The starting design is an antibody Fv set against a largely helical face of its target, the B12-binding N-terminal domain of Escherichia coli methionine synthase. Nothing here is measured: all structures and outcomes come from computational prediction.

Target sequence: QQAEWRSWEVNKRLEYSLVKGITEFIEQDTEEARQQATRPIEVIEGPLMDGMNVVGDLFGEGKMFLPQVVKSARVMKQAVAYLEPFIEASKEQGK

Starting design: VH: QVQLVQSGAEVKKPGASVKVSCKAFGYIFLTSIIHWVRQAPGQGLEWVGWIFIALGITNYAQKFQGRVTMTRDTSISTAYMELSRLRSDDTAVYYCAREKGIHGALDIWGQGTMVTVSS VL: DIQMTQSPSSVSASVGDRVTIACRASESIGDDLNWYQQRPGKAPQLLIYAASNLHSGVPSRFSGSGSGTDFTLTINSLQPEDFATYYCQQDYSFRSTFGGGTKLEIK

Folding the sequences together gives this model.
């Protein structure tokens, strides 16, 4: 249920949003994950890519189709766009 | 600056294949969707397809199914389009372009690659 | 596939004129309509996304309107650099399509 998944760990919520193509909470959850990460890039390399790998597996197995994959890709793009200013700031600090 | 830089012009004979490259600079390439759009001399824009870089998942216009292959190499931030069994009516400028943020609009375009197919 | 029909195919106008260009989709596409400008010998450039949103750096004399199936690009007070070809594009479907273009020529 959508309400049930909102109580999950943030990394699991990010994966769920990517798989289901849900944009409503993606920036909120990405910020929560960023605050827990040492570097903003780790949110991309970790939970965001983990979710996209699930999408890739489902697509390769014939359980997701292109319209759903596009939704997932756009959710991913929204999360990464949210992170970009933080990633740039991290580079300026030598991290 | 954010830009897409394409490989140089190609001259090919009918029946051959061509592979055009598109190198990305200044943004996070991994999460992009790269479109390929062609334009025959004096004609309008024709969508060829797209590739989602992170997963290598592709989608092609029906008329190109079976002749076009889109790939990428994330280690060098480069997308590729290969078109096989070339015909004279494949003569066109081929553009790569990226999707704008969460929109499907194409905000950054490569400079174009002229592919000429002649006997 | 969703067909995009532009009209007119060409238009002649003078500097300072107001010009409108129409784009019609074969089925409803919401506001998933983009406009591009292409100057001779150059790659297309994004003008308007999501029917009415001005892309960064585009002069305010350009505007877009419409939803569903009928869309309009308007250029107020034409400038010499505006003489180019204009394309609409739908991104509603996972298979995108372009309109046939409208060439704007100097009178």
């Amino acid at each position: 249920q959508q309400a049930e998944w909102r109580s999950w760990e943030v990394n699991k919520r990010l994966e769920y949003s990517l798989v289901k193509g849900i944009t409503e909470f993606i920036e909120q959850d990405t910020e929560e994950a960023r605050q827990q990460a040492t570097r903003p890039i780790e949110v991309i390399e970790g939970p965001l890519m983990d979710g996209m790998n699930v999408v890739g597996d489902l697509f390769g197995e014939g359980k997701m189709f292109l319209p759903q994959v596009v939704k997932s890709a756009r959710v991913m793009k929204q999360a990464v766009a949210y992170l970009e200013p933080f990633i740039e700031a991290s580079k300026e600090q030598g991290k | 600056q954010v830009q897409l830089v394409q490989s140089g012009a190609e001259v090919k004979k009918p029946g051959a294949s061509v592979k055009v490259s598109c190198k990305a600079f200044g943004y996070i390439f991994l999460t992009s969707i790269i479109h390929w759009v062609r334009q025959a001399p004096g004609q309008g824009l024709e969508w060829v397809g797209w590739i989602f870089i992170a997963l290598g998942i592709t989608n092609y216009a029906q008329k190109f199914q079976g002749r076009v292959t889109m790939t990428r190499d994330t280690s060098i931030s480069t997308a590729y389009m290969e078109l096989s069994r070339l015909r004279s009516d494949d003569t066109a400028v081929y553009y790569c372009a990226r999707e704008k943020g969460i929109h499907g609009a194409l905000d950054i375009w490569g400079q174009g690659t002229m592919v000429t197919v002649s006997s | 596939d969703i067909q995009m029909t532009q009209s007119p195919s060409s238009v002649s106008a003078s500097v300072g004129d107001r010009v409108t260009i129409a784009c019609r989709a074969s089925e409803s596409i919401g506001d998933d309509l983009n406009w591009y400008q292409q100057r001779p010998g150059k790659a297309p450039q994004l003008l308007i996304y999501a029917a009415s949103n001005l892309h960064s750096g585009v002069p305010s004399r350009f505007s877009g309107s419409g939803s569903g199936t009928d869309f309009t690009l308007t250029i107020n007070s034409l400038q010499p650099e505006d003489f180019a070809t204009y394309y609409c594009q739908q991104d509603y479907s996972f298979r995108s399509t372009f309109g046939g273009g409208t060439k704007l020529e100097i009178k």

Numbering runs sequentially along each chain, without an antibody numbering scheme. In heavy-chain CDR-H1, Ile28, Leu30 and Thr31 cover target Met49, Met76 and Val80. In CDR-H2, Trp50, Phe52, Leu55, Ile57 and Asn59 lie across a mostly nonpolar patch that includes target Met52, Phe59, Leu66 and Val70. In CDR-H3, Glu99 forms salt bridges with target Arg74 and Lys77, Gly101 makes a backbone hydrogen bond to Lys77, and Ile102 rests against Gln78. Light-chain Phe94 meets target Leu66 and Pro67. This design is the first running best.

## Round 1: heavy-chain 55

What happens on changing heavy-chain leucine 55 to tyrosine, in CDR-H2?

Result: Predicted affinity falls sharply, and the running best stands. Leucine fits against target Met52, Val55 and Gly56, whereas the variant cannot be placed reliably. A long aromatic side chain may be too bulky so close to the helix.

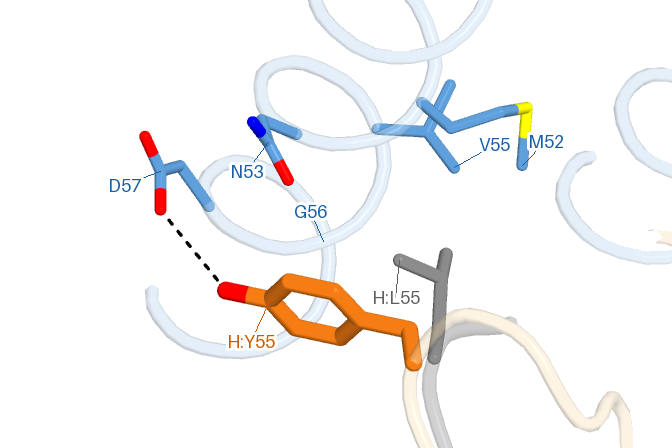
Heavy-chain leucine 55 (gray) to tyrosine (orange), with target residues including Met52, Val55 and Gly56 in blue. Only one of the repeated predictions is pictured each time, with dashes for its possible hydrogen bonds; the text goes by what most predictions agree on, which may be fewer bonds.

## Round 2: light-chain 52

How does light-chain serine 52 to asparagine, in CDR-L2, fare?

Result: Predicted affinity is about the same, and serine stays. Neither residue touches the target consistently, which probably explains the indifference. Elsewhere, heavy-chain Ile28 leaves target Val80 at no evident cost.

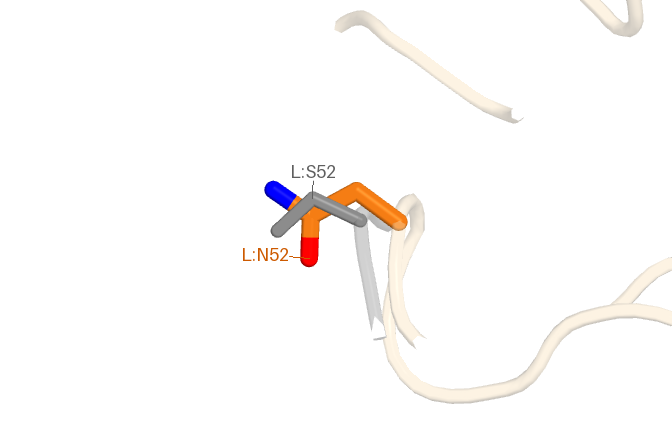
Light-chain serine 52 to asparagine, with no target residue near enough to draw.

## Round 3: heavy-chain 52, light-chain 91

What comes of pairing heavy-chain phenylalanine 52 to aspartate (CDR-H2) with light-chain aspartate 91 to glutamine (CDR-L3)?

Result: The pair roughly matches the running best in silico and is not kept. Asp52 only grazes target Met52 and Ala73, which the ring covered, and heavy-chain Ile28 leaves Val80. Meanwhile, light-chain Gln91 and heavy-chain Ile102 gain backbone hydrogen bonds to target Arg74, which Asp91 hardly reached. The gains may offset the losses.

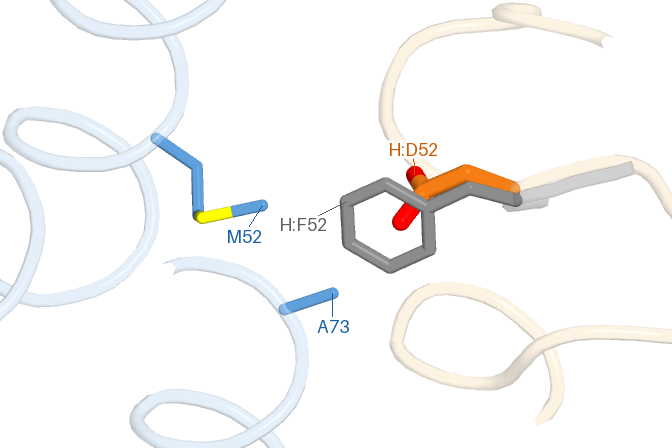
Heavy-chain phenylalanine 52 to aspartate, beside target Met52 and Ala73.

## Round 4: heavy-chain 50

What is the effect of heavy-chain tryptophan 50 to tyrosine, in CDR-H2?

Result: The variant underperforms in silico, so tryptophan stays. Tyrosine does not hold tryptophan's contact with target Val70, and the Fv shifts. Heavy-chain Gly101 loses target Lys77 and light-chain Phe94 loses Leu66, although CDR-H1 finds new partners. The larger indole seems to help set the pose.

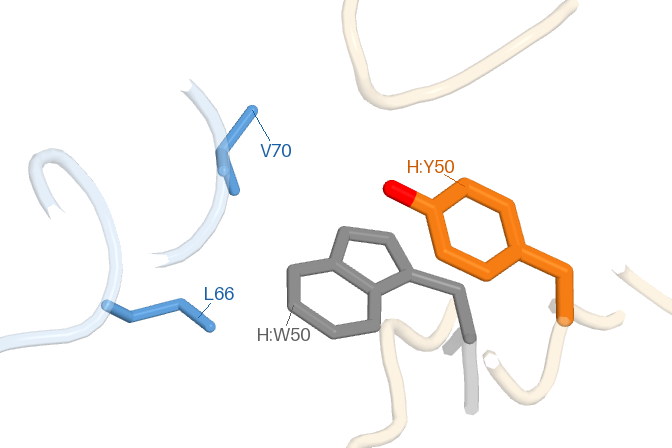
Heavy-chain tryptophan 50 to tyrosine, near target Leu66 and Val70.

## Round 5: heavy-chain 28

Does heavy-chain isoleucine 28 to phenylalanine, in CDR-H1, make a difference?

Result: Predicted affinity holds level, and the mutation is dropped. The ring keeps target Val80 and adds Ile41 and Ile44. The contacts do not explain why this extra nonpolar packing brings no benefit.

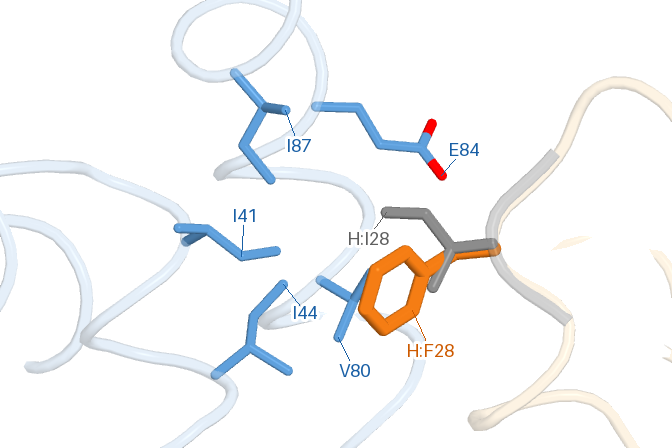
Heavy-chain isoleucine 28 to phenylalanine, with target Ile41, Ile44 and Val80.

## Round 6: heavy-chain 50 and 101

How do heavy-chain tryptophan 50 to alanine (CDR-H2) and glycine 101 to tyrosine (CDR-H3) do together?

Result: Predicted affinity falls, and neither is retained. Ala50 loses target Val70, Tyr101 trades a backbone hydrogen bond to Lys77 for contact with Val80, and the binder moves. The resemblance to round 4 suggests that the missing indole matters, but tyrosine's share is unknown.

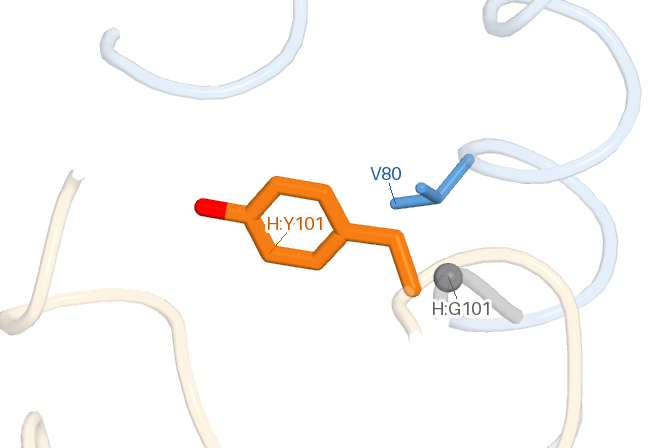
Heavy-chain glycine 101 to tyrosine near target Val80, with the old binder superimposed on the new pose.

## Round 7: heavy-chain 102

What follows from heavy-chain isoleucine 102 to arginine, in CDR-H3?

Result: Predicted affinity rises greatly, making this the running best. Like isoleucine, arginine lies against target Gln78. The new backbone hydrogen bonds are elsewhere, from heavy-chain His103 to target Lys77 and from light-chain Asp91 to target Arg74. A long, polar side chain may suit these polar surroundings and help the loop settle, though its own contacts do not explain so large a gain.

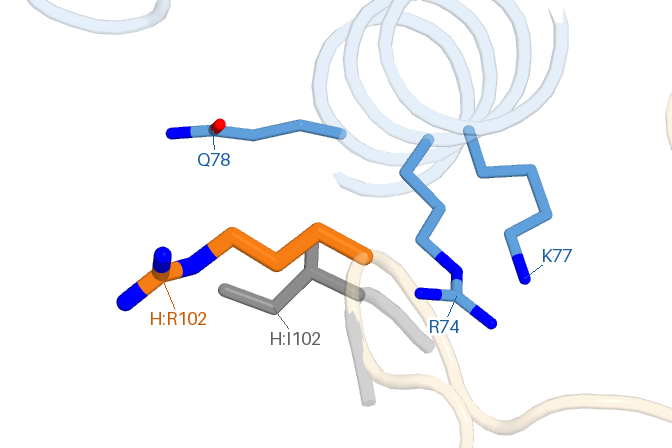
Heavy-chain isoleucine 102 to arginine, with target Arg74, Lys77 and Gln78.

## Round 8: heavy-chain 99

What does heavy-chain glutamate 99 to tryptophan do in CDR-H3?

Result: It underperforms badly in silico and is discarded. No dependable binding arrangement emerges. Glutamate pairs with target Arg74 and Lys77, so a bulky neutral ring probably leaves those positive charges uncompensated and crowds them too.

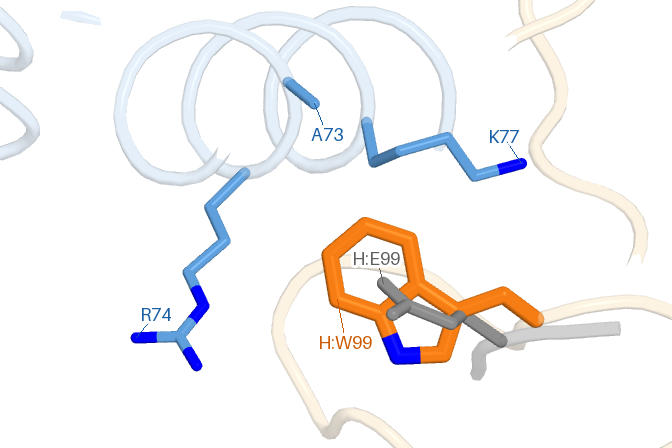
Heavy-chain glutamate 99 to tryptophan, beside target Ala73, Arg74 and Lys77.

## Round 9: heavy-chain 101

How does the design respond to heavy-chain glycine 101 to leucine, in CDR-H3?

Result: Predicted affinity rises slightly, and Leu101 joins Arg102 in the running best. Leucine reaches target Ala81, while heavy-chain Lys100 takes over the backbone hydrogen bond to Lys77. Heavy-chain Arg102 leaves target Gln78 for Ala81 and a salt bridge with Glu27. Losses may limit the gain: heavy-chain Glu99 gives up target Arg74, and heavy-chain Ile33 loosens from Ala73.

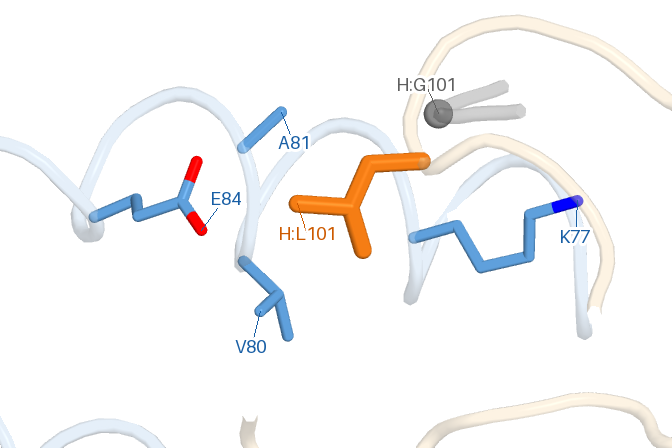
Heavy-chain glycine 101 to leucine, with target Lys77, Val80, Ala81 and Glu84.

## Round 10: heavy-chain 102, light-chain 94

What if heavy-chain arginine 102 to tyrosine (CDR-H3) accompanies light-chain phenylalanine 94 to asparagine (CDR-L3)?

Result: There is a steep fall in predicted affinity, and the running best is unchanged. Tyr102 replaces the salt bridge to target Glu27 with a hydrogen bond. Asn94 still meets target Leu66 and Pro67, but offers a polar amide to nonpolar partners. Heavy-chain Leu30 and Ala54 also lose target Met49. Either mutation, or both, could be responsible.

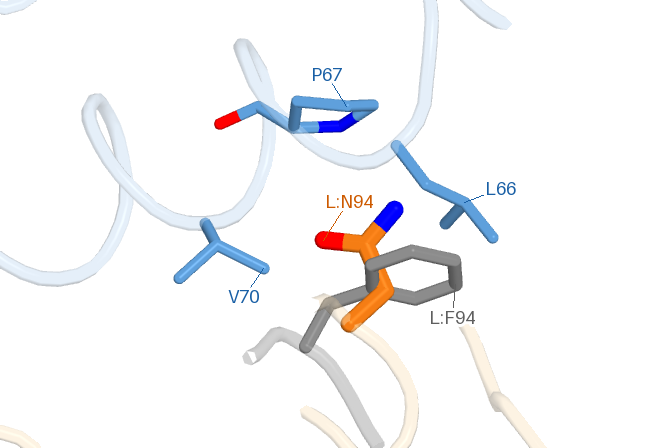
Light-chain phenylalanine 94 to asparagine, near target Leu66, Pro67 and Val70.

## Round 11: heavy-chain 57, light-chain 94

How does heavy-chain isoleucine 57 to valine (CDR-H2) fare alongside light-chain phenylalanine 94 to leucine (CDR-L3)?

Result: The pair outperforms the running best in silico, and both are carried forward. Val57 keeps target Phe59 and Val69 despite being smaller. Leu94 retains target Leu66 and Pro67 and adds Val70. A branched side chain may fit that patch better than a flat ring, but neither mutation is tested alone.

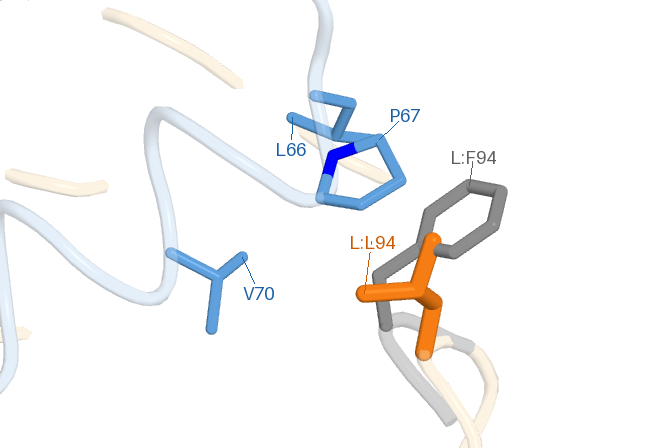
Light-chain phenylalanine 94 to leucine, near target Leu66, Pro67 and Val70.

## Round 12: heavy-chain 50 and 52

What happens when CDR-H2 takes both heavy-chain tryptophan 50 to valine and phenylalanine 52 to lysine?

Result: Predicted affinity falls a long way, so both aromatic residues stay. Trp50 covers target Leu66 and Val70, and Phe52 covers Met52 and Ala73, but the variant's placement is uncertain. Shrinking one side chain and charging the other plausibly spoils the match to this nonpolar surface.

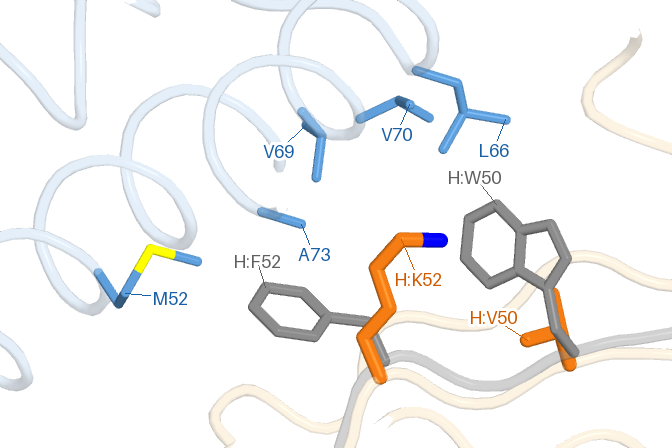
Heavy-chain tryptophan 50 to valine and phenylalanine 52 to lysine, with target Met52, Leu66, Val70 and Ala73.

## Round 13: heavy-chain 31

What is the outcome of heavy-chain threonine 31 to valine, in CDR-H1?

Result: Little changes in predicted affinity, and threonine remains. Both residues touch target Met76 and Val80, suggesting that their similar shape matters more than the hydroxyl. Added contacts from heavy-chain Ile28 to target Ile41 and heavy-chain Leu101 to target Lys77 bring no clear advantage.

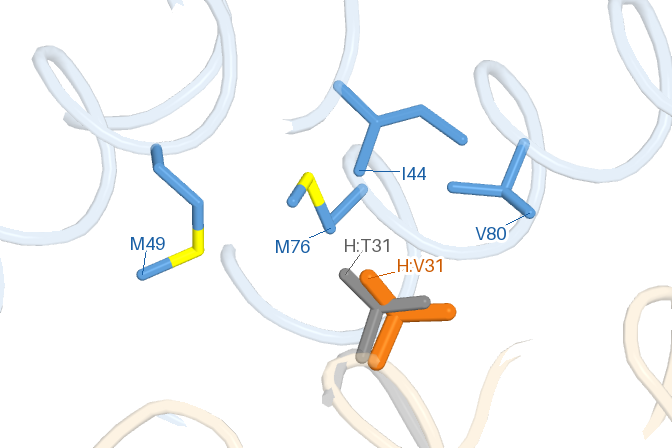
Heavy-chain threonine 31 to valine, with target Ile44, Met49, Met76 and Val80.

## Round 14: heavy-chain 33 and 58

What do heavy-chain isoleucine 33 to phenylalanine (CDR-H1) and threonine 58 to tryptophan (CDR-H2) do together?

Result: In silico the variant is about even with the running best, which stays. Phe33 sits more fully against target Ala73 and Lys77 than isoleucine does, while Trp58, like threonine, only brushes Leu66. The added bulk appears tolerated but unrewarded.

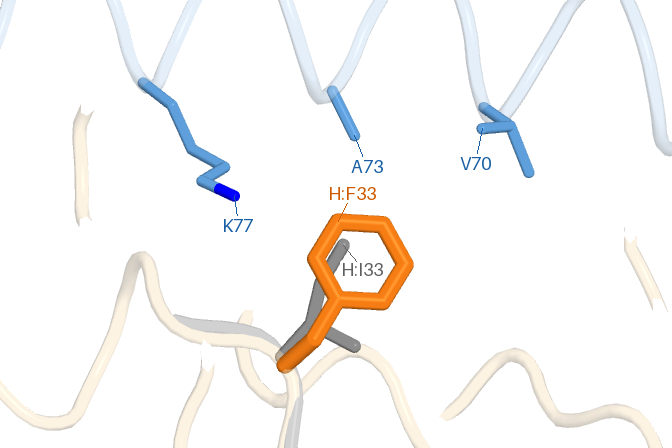
Heavy-chain isoleucine 33 to phenylalanine, beside target Val70, Ala73 and Lys77.

## Round 15: heavy-chain 52

How does heavy-chain phenylalanine 52 to isoleucine, in CDR-H2, compare?

Result: It underperforms in silico and is set aside. Isoleucine keeps target Ala73 but exchanges Met52 for Val70. Among other rearrangements, heavy-chain Val57 loses target Val69 and heavy-chain Leu101 loses Val80. The ring may support the surrounding packing. Its loss carries no net cost in round 3, but there a second mutation may compensate.

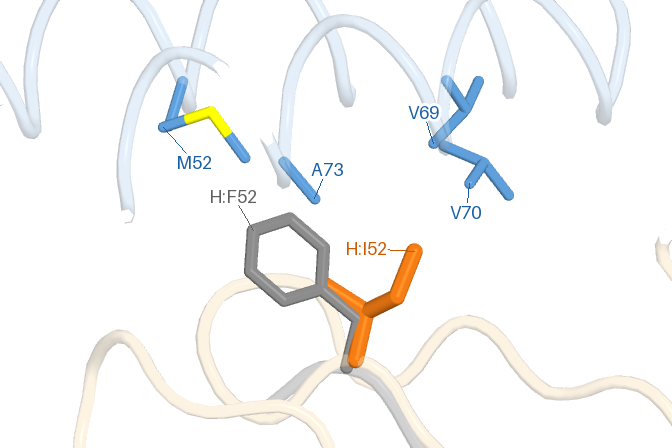
Heavy-chain phenylalanine 52 to isoleucine, with target Met52, Val69, Val70 and Ala73.

## The final design and what the target wants

The overall best is the round 11 design, which far outperforms the start in silico and has a confidently modelled interface. It carries heavy-chain Val57, Leu101 and Arg102 and light-chain Leu94.

Final design: VH: QVQLVQSGAEVKKPGASVKVSCKAFGYIFLTSIIHWVRQAPGQGLEWVGWIFIALGVTNYAQKFQGRVTMTRDTSISTAYMELSRLRSDDTAVYYCAREKLRHGALDIWGQGTMVTVSS VL: DIQMTQSPSSVSASVGDRVTIACRASESIGDDLNWYQQRPGKAPQLLIYAASNLHSGVPSRFSGSGSGTDFTLTINSLQPEDFATYYCQQDYSLRSTFGGGTKLEIK

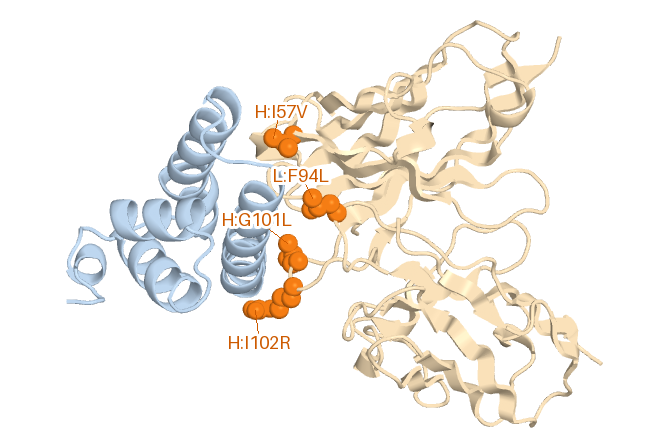
The final complex, with the target pale blue, the binder pale orange and side chains that differ from the start as orange spheres.

Over the target's nonpolar patch, the predictions favor hydrophobic side chains of particular sizes: tryptophan at heavy-chain 50, phenylalanine at 52 and leucine at 55. Heavy-chain Val57 and light-chain Leu94 are favored as a pair.

Around target Lys77, they favor an acidic residue at heavy-chain 99 and backbone hydrogen bonds from CDR-H3. Arginine at heavy-chain 102, which pairs with target Glu27 in the final model, gives the largest predicted gain, and leucine at 101 adds a little against target Val80 and Ala81.

The predictions argue against bulky aromatics at heavy-chain 55 or 99, smaller residues at heavy-chain 50, and the combination of heavy-chain Tyr102 with light-chain Asn94. The CDR-H1 mutations tried leave predicted affinity about level, so extra contacts alone are no reason to prefer a design.